# Designing a minibinder against a Chryseobacterium DNA repair protein

The target is a DNA repair protein from Chryseobacterium, or possibly one domain of it. The binding site is mostly helical, with some loops, and mixes hydrophobic side chains with charged and polar ones.

Target sequence: MEILVSYNTNNQSRIRITNHKEAYELIIKNWNLNIIEFQEECKVILMNKGNYVLGIYDVSKGGIDSSVVDIRIILAVALKCNATQLILVHNHPGGNLNPSSSDINITEKLKKACELLNLSLLDHLIITKHHYYSLNDENKFL

The starting binder has 79 residues and three helices: RGFFADLTPEEFEELKAMGRRARNEYSDALDALEESDGEDREALERRLRQARRKYFEVFEKVLPYLGDEPFDVDYFLAQ

In silico complex, binder last:
């Protein structure tokens, strides 16, 4: 298995994210919009404690359940790139923004694991082409 | 209840403290290497590798609570 971390910027300016709207604006520029309505994908935004983006890691294609998303890999990537803050993002091709029980479950698991490793899971965004749902903003962060 | 239910509150906090210490040392080692002008680069790289291994040792203590399947920590350290 090969770990790849990247994000889309072509200048020296670092990107800083201070709220879930800014996170959405960044991630949509780094999503393949040709397939966003057809293929479920999961990505994680990796950030330092100054809220600067270190990279975006492509976690999975095909969904967010535990058989596709391995949070141990997310944690290993975060540890290697010196991230302290993470935002989990996945799309719903059908357009429904409501989190599933699987979305909530993986969020809770990742949040607790982050606490033990001195990392912070700041949010989980469910996105579509034009809209997003913030689990943190909607009090789904348990 | 949720995840990590087999840990007492005291054990949970001890793991968090270990994670914090390992995280800080890893960050310090990485910063030192990034700010280096080339002097003592081999020693700084050795420090970074050692700090990373210690941080992954904390990760290894957390892994059993995340799943029962094998996870190849050495593979990720080699990246």
């Amino acid at each position: 298995m090969e770990i790849l971390v990247s994000y889309n910027t072509n200048n020296q300016s670092r990107i800083r994210i201070t709220n879930h709207k800014e996170a959405y604006e960044l991630i949509i520029k780094n999503w393949n919009l040709n397939i966003i309505e057809f293929q479920e994908e999961c990505k994680v935004i990796l950030m330092n404690k100054g809220n600067y983006v270190l990279g975006i890691y492509d976690v999975s294609k095909g969904g967010i359940d535990s058989s596709v998303v391995d949070i141990r890999i997310i944690l290993a990537v975060a540890l290697k790139c010196n991230a302290t803050q993470l935002i989990l993002v996945h799309n719903h091709p059908g357009g429904n923004l409501n989190p599933s029980s699987s979305d909530i479950n993986i969020t809770e698991k990742l949040k607790k694991a982050c606490e033990l490793l001195n990392l912070s899971l700041l949010d989980h965004l469910i996105i579509t082409k034009h809209h997003y749902y913030s689990l943190n903003d909607e009090n789904k962060f348990l | 209840r949720g995840f990590f239910a087999d840990l007492t509150p005291e054990e949970f906090e001890e793991l968090k403290a270990m994670g914090r210490r390992a995280r800080n040392e890893y960050s310090d080692a990485l910063d030192a290497l990034e700010e280096s002008d080339g002097e003592d680069r081999e020693a700084l790289e050795r420090r970074l590798r050692q700090a990373r291994r210690k941080y992954f040792e904390v990760f290894e203590k957390v892994l059993p609570y995340l799943g029962d399947e094998p996870f190849d920590v050495d593979y990720f350290l080699a990246q």

Every structure here is modeled and every binding outcome is a computed prediction, not a measurement.

At the start, binder helix 2 lies along the target stretches I71 to K80 and K109 to L117. Helix 1 reaches target N82, L116 and N118, while helix 3 meets target M1, I3, I73 and A76. Each trial mutates the current lead, meaning the best design so far.

## Y75->W

What's the predicted binding outcome of Y75->W?

No meaningful shift. In binder helix 3, Y75 rests against target M1 and hydrogen-bonds to its backbone. Tryptophan keeps the packing but gives up the bond, which suggests that the tyrosine hydroxyl adds little. The starting design remains the current lead.

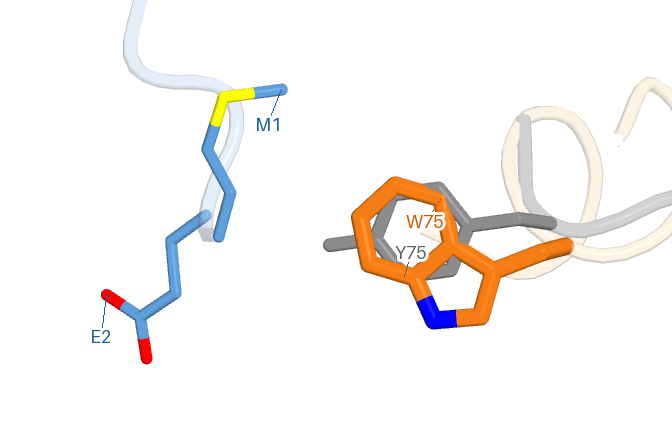
Y75->W beside target M1 and E2, with the old side chain in gray, the new one in orange and target residues in blue. Each close-up shows one of several predicted models, with close polar atoms joined by dashes; the text counts only contacts that most of the models share.

## F59->V

Does F59->V make this a better binder in the model?

No, a worse one. From helix 2, the F59 ring covers a hydrophobic patch formed by target L75, A76, L79 and L117. Valine only grazes L117. It is also hydrophobic, but apparently too short to span the patch, so F59 stays.

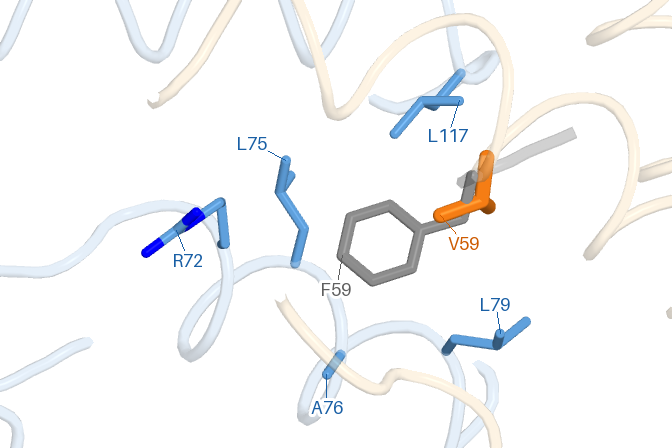
F59->V among target R72, L75, A76, L79 and L117.

## E69->Y

How does the E69->Y variant fare against the target compared with the current lead?

It is predicted to fare about equally. Binder loop residue E69 hydrogen-bonds to target R72 through its own backbone, whereas tyrosine makes only faint contact there. Neither that bond nor the negative charge seems decisive. The binder keeps E69.

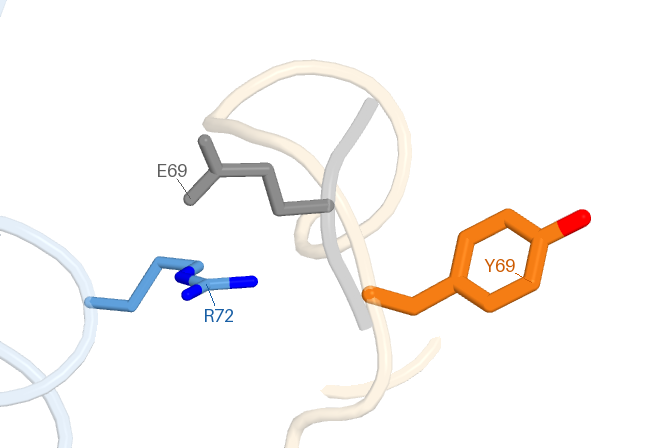
E69->Y next to target R72.

## F12->L + L63->K + F71->E

Is predicted binding gained or reduced with F12->L + L63->K + F71->E?

Greatly reduced. In the current lead, F12 of helix 1 touches target L116, L63 of helix 2 touches target R72, and loop residue F71 covers target R72, I73 and A76. The variant cannot be placed reliably, so its contacts are unknown. Lysine near an arginine, or glutamate on a hydrophobic surface, could be costly, but the effects cannot be separated. None is kept.

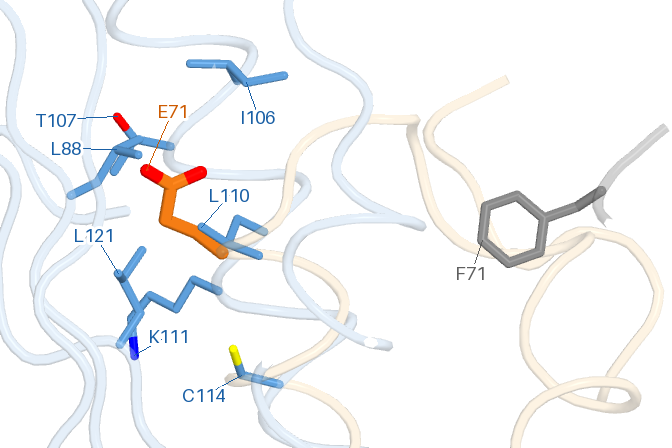
F71->E, with the variant overlaid on the earlier design's pose and target L88, I106, L110 and C114 among the residues drawn.

## R20->K

What's the computed binding outcome of R20->K?

An improvement. In helix 1, arginine and lysine both lie against target N118, and both carry a positive charge. Lysine has a smaller tip, but the unchanged contacts do not explain the gain. K20 becomes part of the current lead.

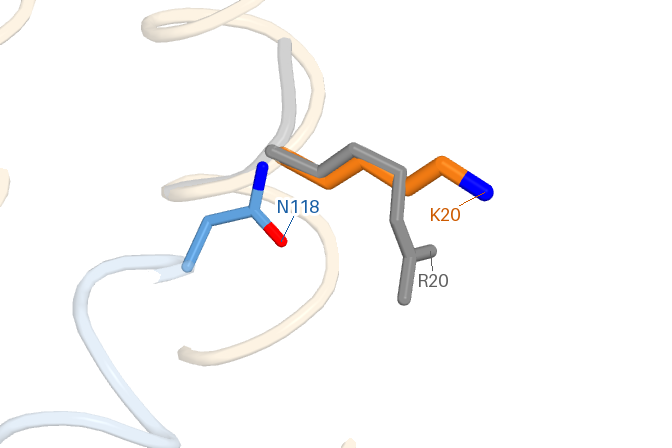
R20->K beside target N118.

## K16->F + L66->V + F71->E

Is K16->F + L66->V + F71->E expected to make a better binder?

No, a far worse one. Beforehand, K16 in helix 1 skims target E115 and L116, L66 in helix 2 contacts target R72 and K109, and F71 lies on target R72 and I73. The model finds no dependable arrangement for the variant. Both trials containing F71->E end this way, which casts suspicion on the glutamate without isolating it. All three mutations are dropped.

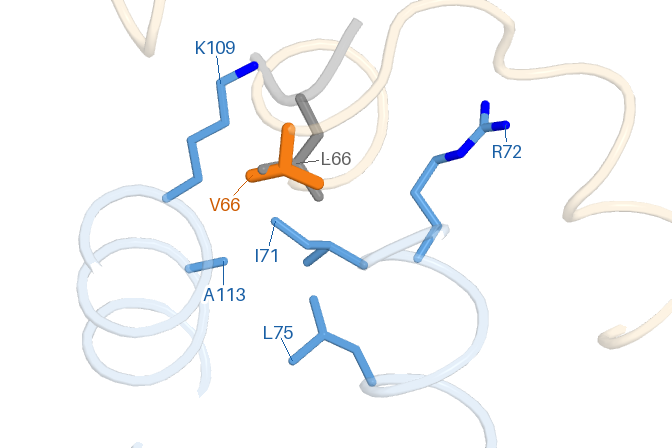
L66->V with target I71, R72, L75, K109 and A113.

## F4->Q + R52->E + V58->M

How does F4->Q + R52->E + V58->M fare compared with the current lead?

It fares far worse in the prediction. Binder loop residue F4 nestles against target K112, A113 and L116, while glutamine holds no lasting contact. In helix 2, E52 turns a marginal contact with target K80 into a salt bridge, and M58, like the valine before it, only brushes the target. The lost aromatic packing may outweigh the new charge pair, though no mutation is tested alone. The current lead stands.

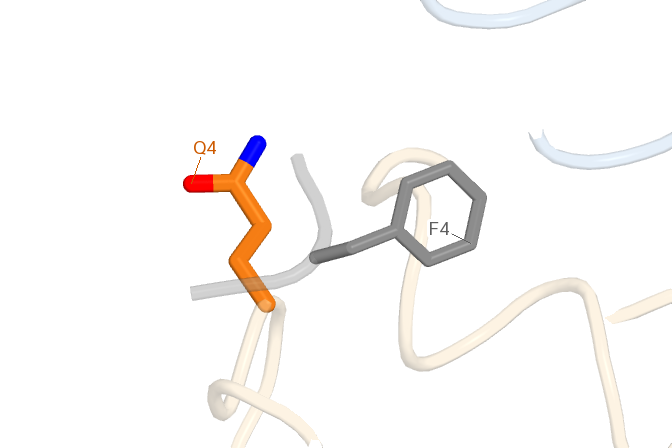
F4->Q, with the old binder overlaid on the new pose and no target residue near enough to draw.

## F4->N + V62->S + E69->R

Is modeled binding gained or reduced with F4->N + V62->S + E69->R?

Reduced. Asparagine also loses the packing of F4. In helix 2, V62 sits against target L116, which the small, polar serine hardly reaches. R69 preserves the backbone hydrogen bond to target R72 but brings two positive charges together. Any of these could contribute, and none is carried forward.

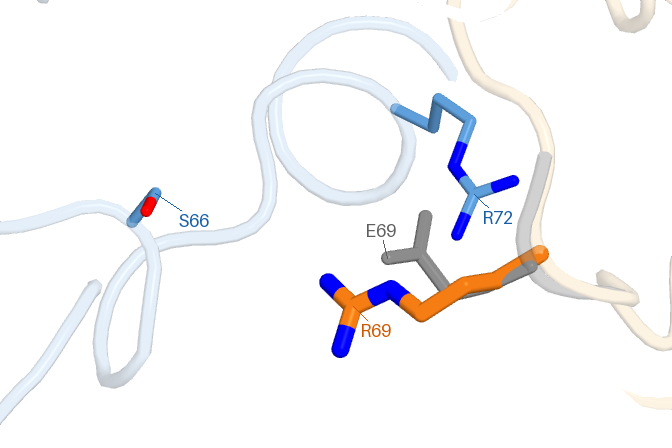
E69->R near target S66 and R72.

## R1->N + F59->Y + L63->D

What's the expected binding outcome of R1->N + F59->Y + L63->D?

A large reduction. At the binder's N-terminus, N1 adds only glancing contact with target E108 and K112. Y59 keeps the phenylalanine's packing and hydrogen-bonds to the backbone of target R72, while D63 largely loses leucine's contact with that arginine. Binder F56 and Q79 also let go of target K80. Stripping water from new polar groups may cost more than the added bond repays. The variant is set aside.

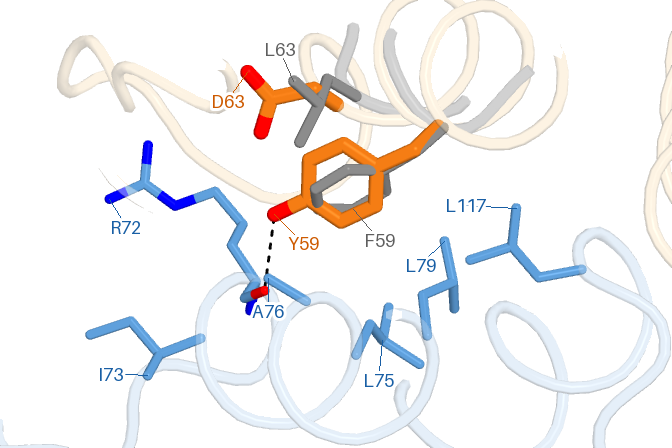
F59->Y + L63->D with target R72, I73, L75, A76, L79 and L117.

## F3->V

Does F3->V make this a better binder by prediction?

No, it's about the same. In the binder's opening loop, either side chain leans on target K109, so a ring appears unnecessary for that contact. The current lead retains F3.

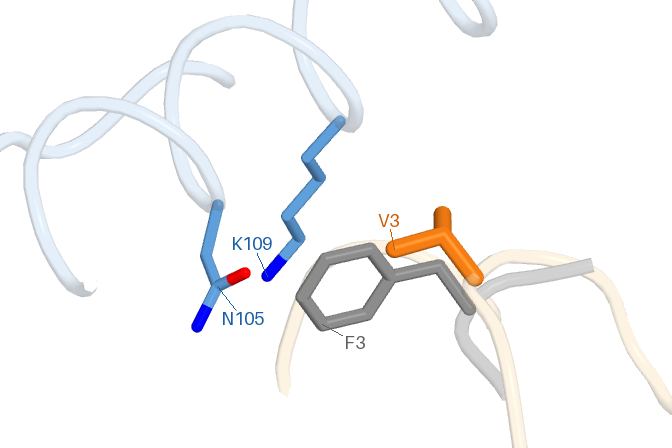
F3->V beside target N105 and K109.

## F4->Y

How does the F4->Y variant compare with the current lead?

It fares about equally in the model. Tyrosine still lies against target K112, but trades packing with target A113 and L116 for hydrogen bonds to the backbone of K109 and A113. Unlike glutamine and asparagine, it stays engaged, suggesting that an aromatic ring suits this position. F4 is retained.

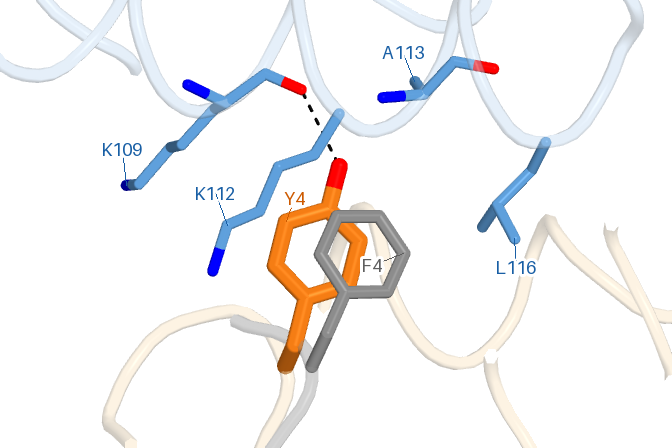
F4->Y among target K109, K112, A113 and L116.

## F3->L + P70->M + F71->W

Is computed binding gained or reduced with F3->L + P70->M + F71->W?

Sharply reduced. L3 maintains the contact with target K109. In the loop before helix 3, M70 loses proline's light touch on target R72, while W71 keeps target R72 and I73 and adds A76. Binder Q79 no longer packs against target K80. These modest changes do not explain so large a drop, although removing a rigid proline and enlarging its neighbor might disturb the loop. None is adopted.

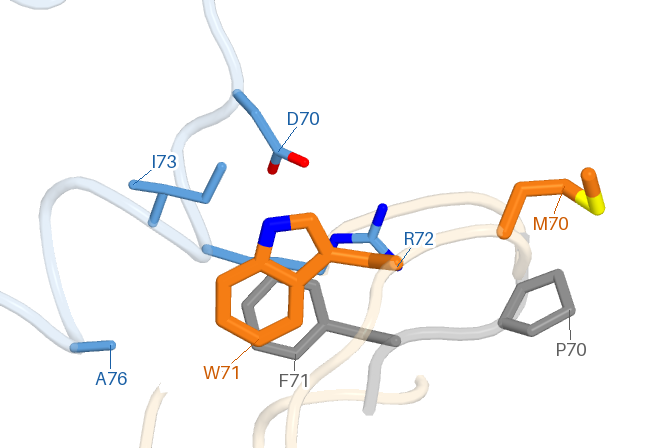
P70->M + F71->W with target D70, R72, I73 and A76.

## Y26->W

What's the modeled binding outcome of Y26->W?

A reduction. Y26 in helix 1 fits against target N82, whereas tryptophan only skims N82 and L79. Nearby binder L30 also loses N82, and binder F56 and F76 lose contacts with target K80. The larger ring seems to fit this spot poorly, so Y26 stays.

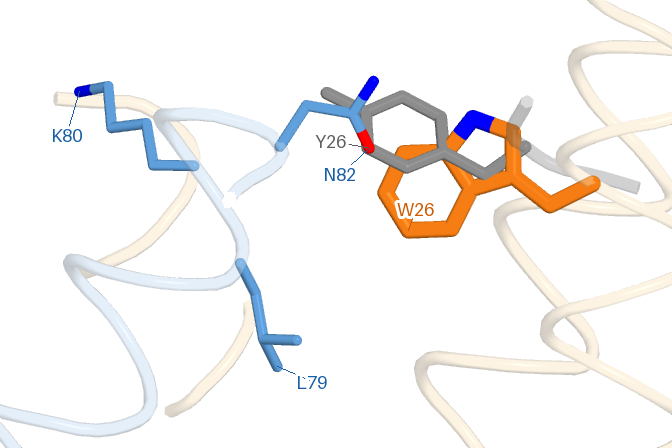
Y26->W near target L79, K80 and N82.

## F3->W + F59->Y + L66->F

Is F3->W + F59->Y + L66->F predicted to make a better binder?

No, a much worse one. W3 extends beyond target K109 to I71 and A113, and Y59 again bonds to the backbone of target R72. F66 reaches target L75 and A113 but loses leucine's packing and backbone hydrogen bond with K109. Three larger side chains may crowd the interface. F59->Y is also common to two large losses, so its hydroxyl is a plausible but unproven cause. The current lead is unchanged.

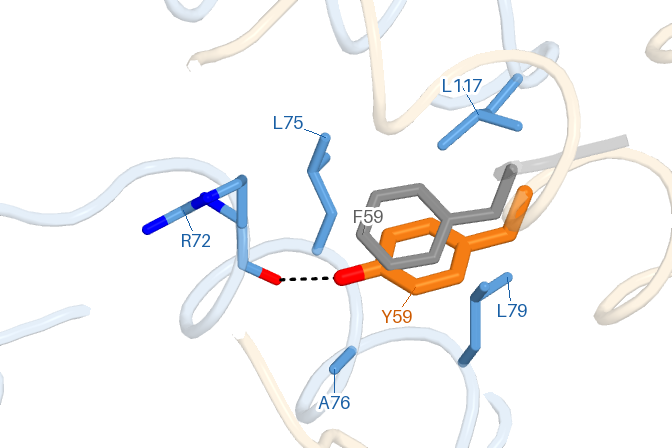
F59->Y among target R72, L75, A76, L79 and L117.

## L15->I

How does L15->I fare against the target compared with the current lead?

It is predicted to fare better. L15 in helix 1 scarcely reaches target L116, but isoleucine settles against it, and neighboring binder K16 now does too. The two side chains are the same size, so branching closer to the backbone probably gives a snugger fit. I15 joins K20 in the current lead.

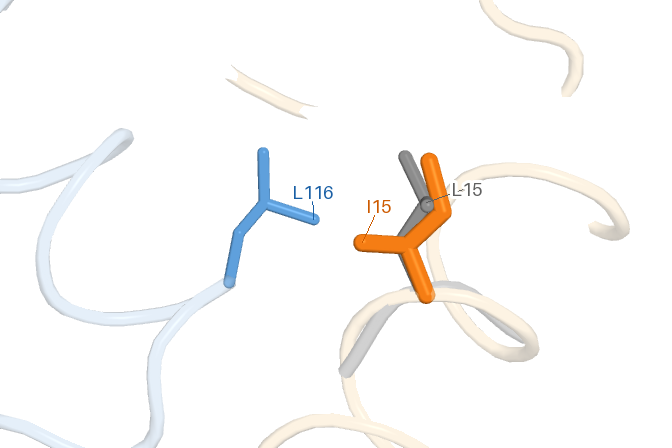
L15->I beside target L116.

## R23->S + L66->I + Q79->W

Is predicted binding gained or reduced with R23->S + L66->I + Q79->W?

Gained. In helix 1, S23 gives up arginine's contacts with target A83 and T84 but stays against N118 and hydrogen-bonds to it. I66 keeps leucine's contacts with target I71 and R72 and its backbone bond to K109, and adds packing against that lysine. At the binder's C-terminus, Q79 only grazes target K80, while W79 covers I3, K80 and C81. Each change could help, but the credit belongs to the set, and all three enter the current lead.

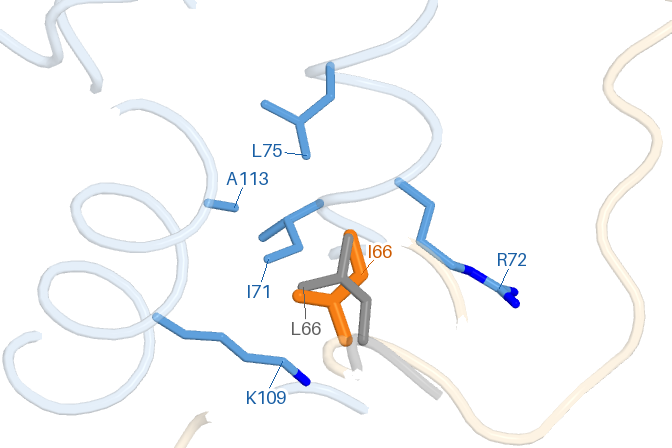
L66->I with target I71, R72, L75, K109 and A113.

## F3->Y + F56->I + I66->F

What's the computed binding outcome of F3->Y + F56->I + I66->F?

No meaningful shift. Y3 keeps target K109 but loses E108. In helix 2, I56 gives up phenylalanine's contact with target L79, and F66 holds target I71 and R72 while exchanging K109 for A113. The effects may be small or may cancel. These mutations are not carried forward.

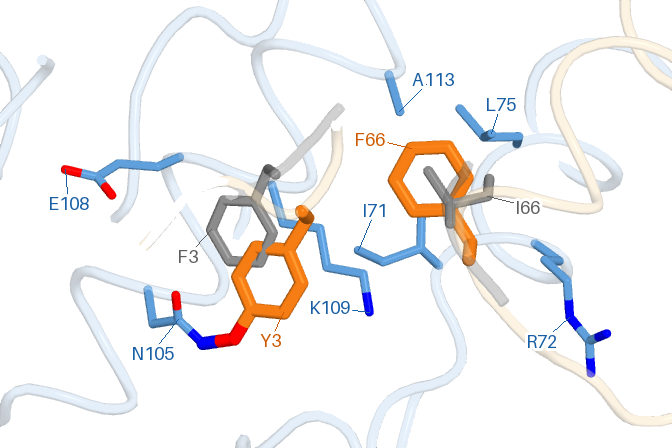
F3->Y + I66->F with target residues including I71, R72, E108, K109 and A113.

## The overall best design

The best design carries L15->I + R20->K + R23->S + L66->I + Q79->W. It is predicted to bind far better than the starting design, and its interface is modeled with confidence.

Final sequence: RGFFADLTPEEFEEIKAMGKRASNEYSDALDALEESDGEDREALERRLRQARRKYFEVFEKVLPYIGDEPFDVDYFLAW

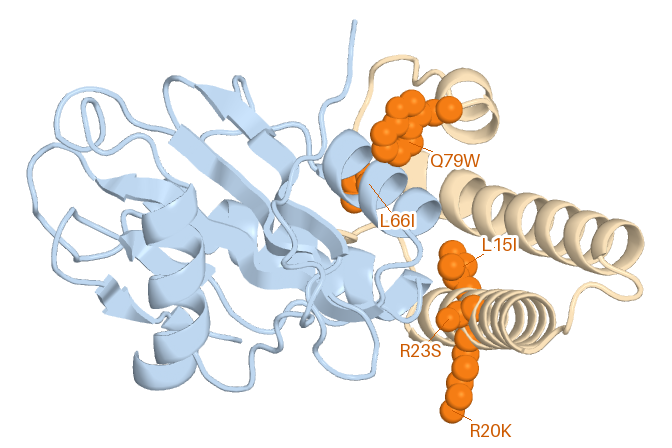
The final complex, with the target in pale blue, the binder in pale orange and side chains that differ from the start as orange spheres.

## What does this target want from a binder?

The predictions favor close hydrophobic coverage of the target's helices. Phenylalanine at binder position 59 spans target L75, A76, L79 and L117, where valine falls short. An aromatic ring at position 4, either phenylalanine or tyrosine, engages the region around target K112. Binder F12, I15 and V62 gather around target L116, with isoleucine preferred to leucine at 15. Binder L63, I66 and F71 cover the surface around target R72.

Toward target N118 and N82, the models prefer lysine to arginine at binder position 20 and tyrosine to tryptophan at 26. S23, I66 and W79 are favored as a group. Positions 3, 69 and 75 each tolerate the single mutation tried there.

The predictions argue against shrinking F59 or enlarging Y26. Less certainly, since the evidence comes from combined mutations, they disfavor amide side chains at binder position 4, tyrosine at 59, polar or charged residues at 62 and 63, and disturbing P70 and F71. An added hydrogen bond or salt bridge does not ensure better predicted binding, so the safer course is to preserve the hydrophobic contacts and refine the fit around them.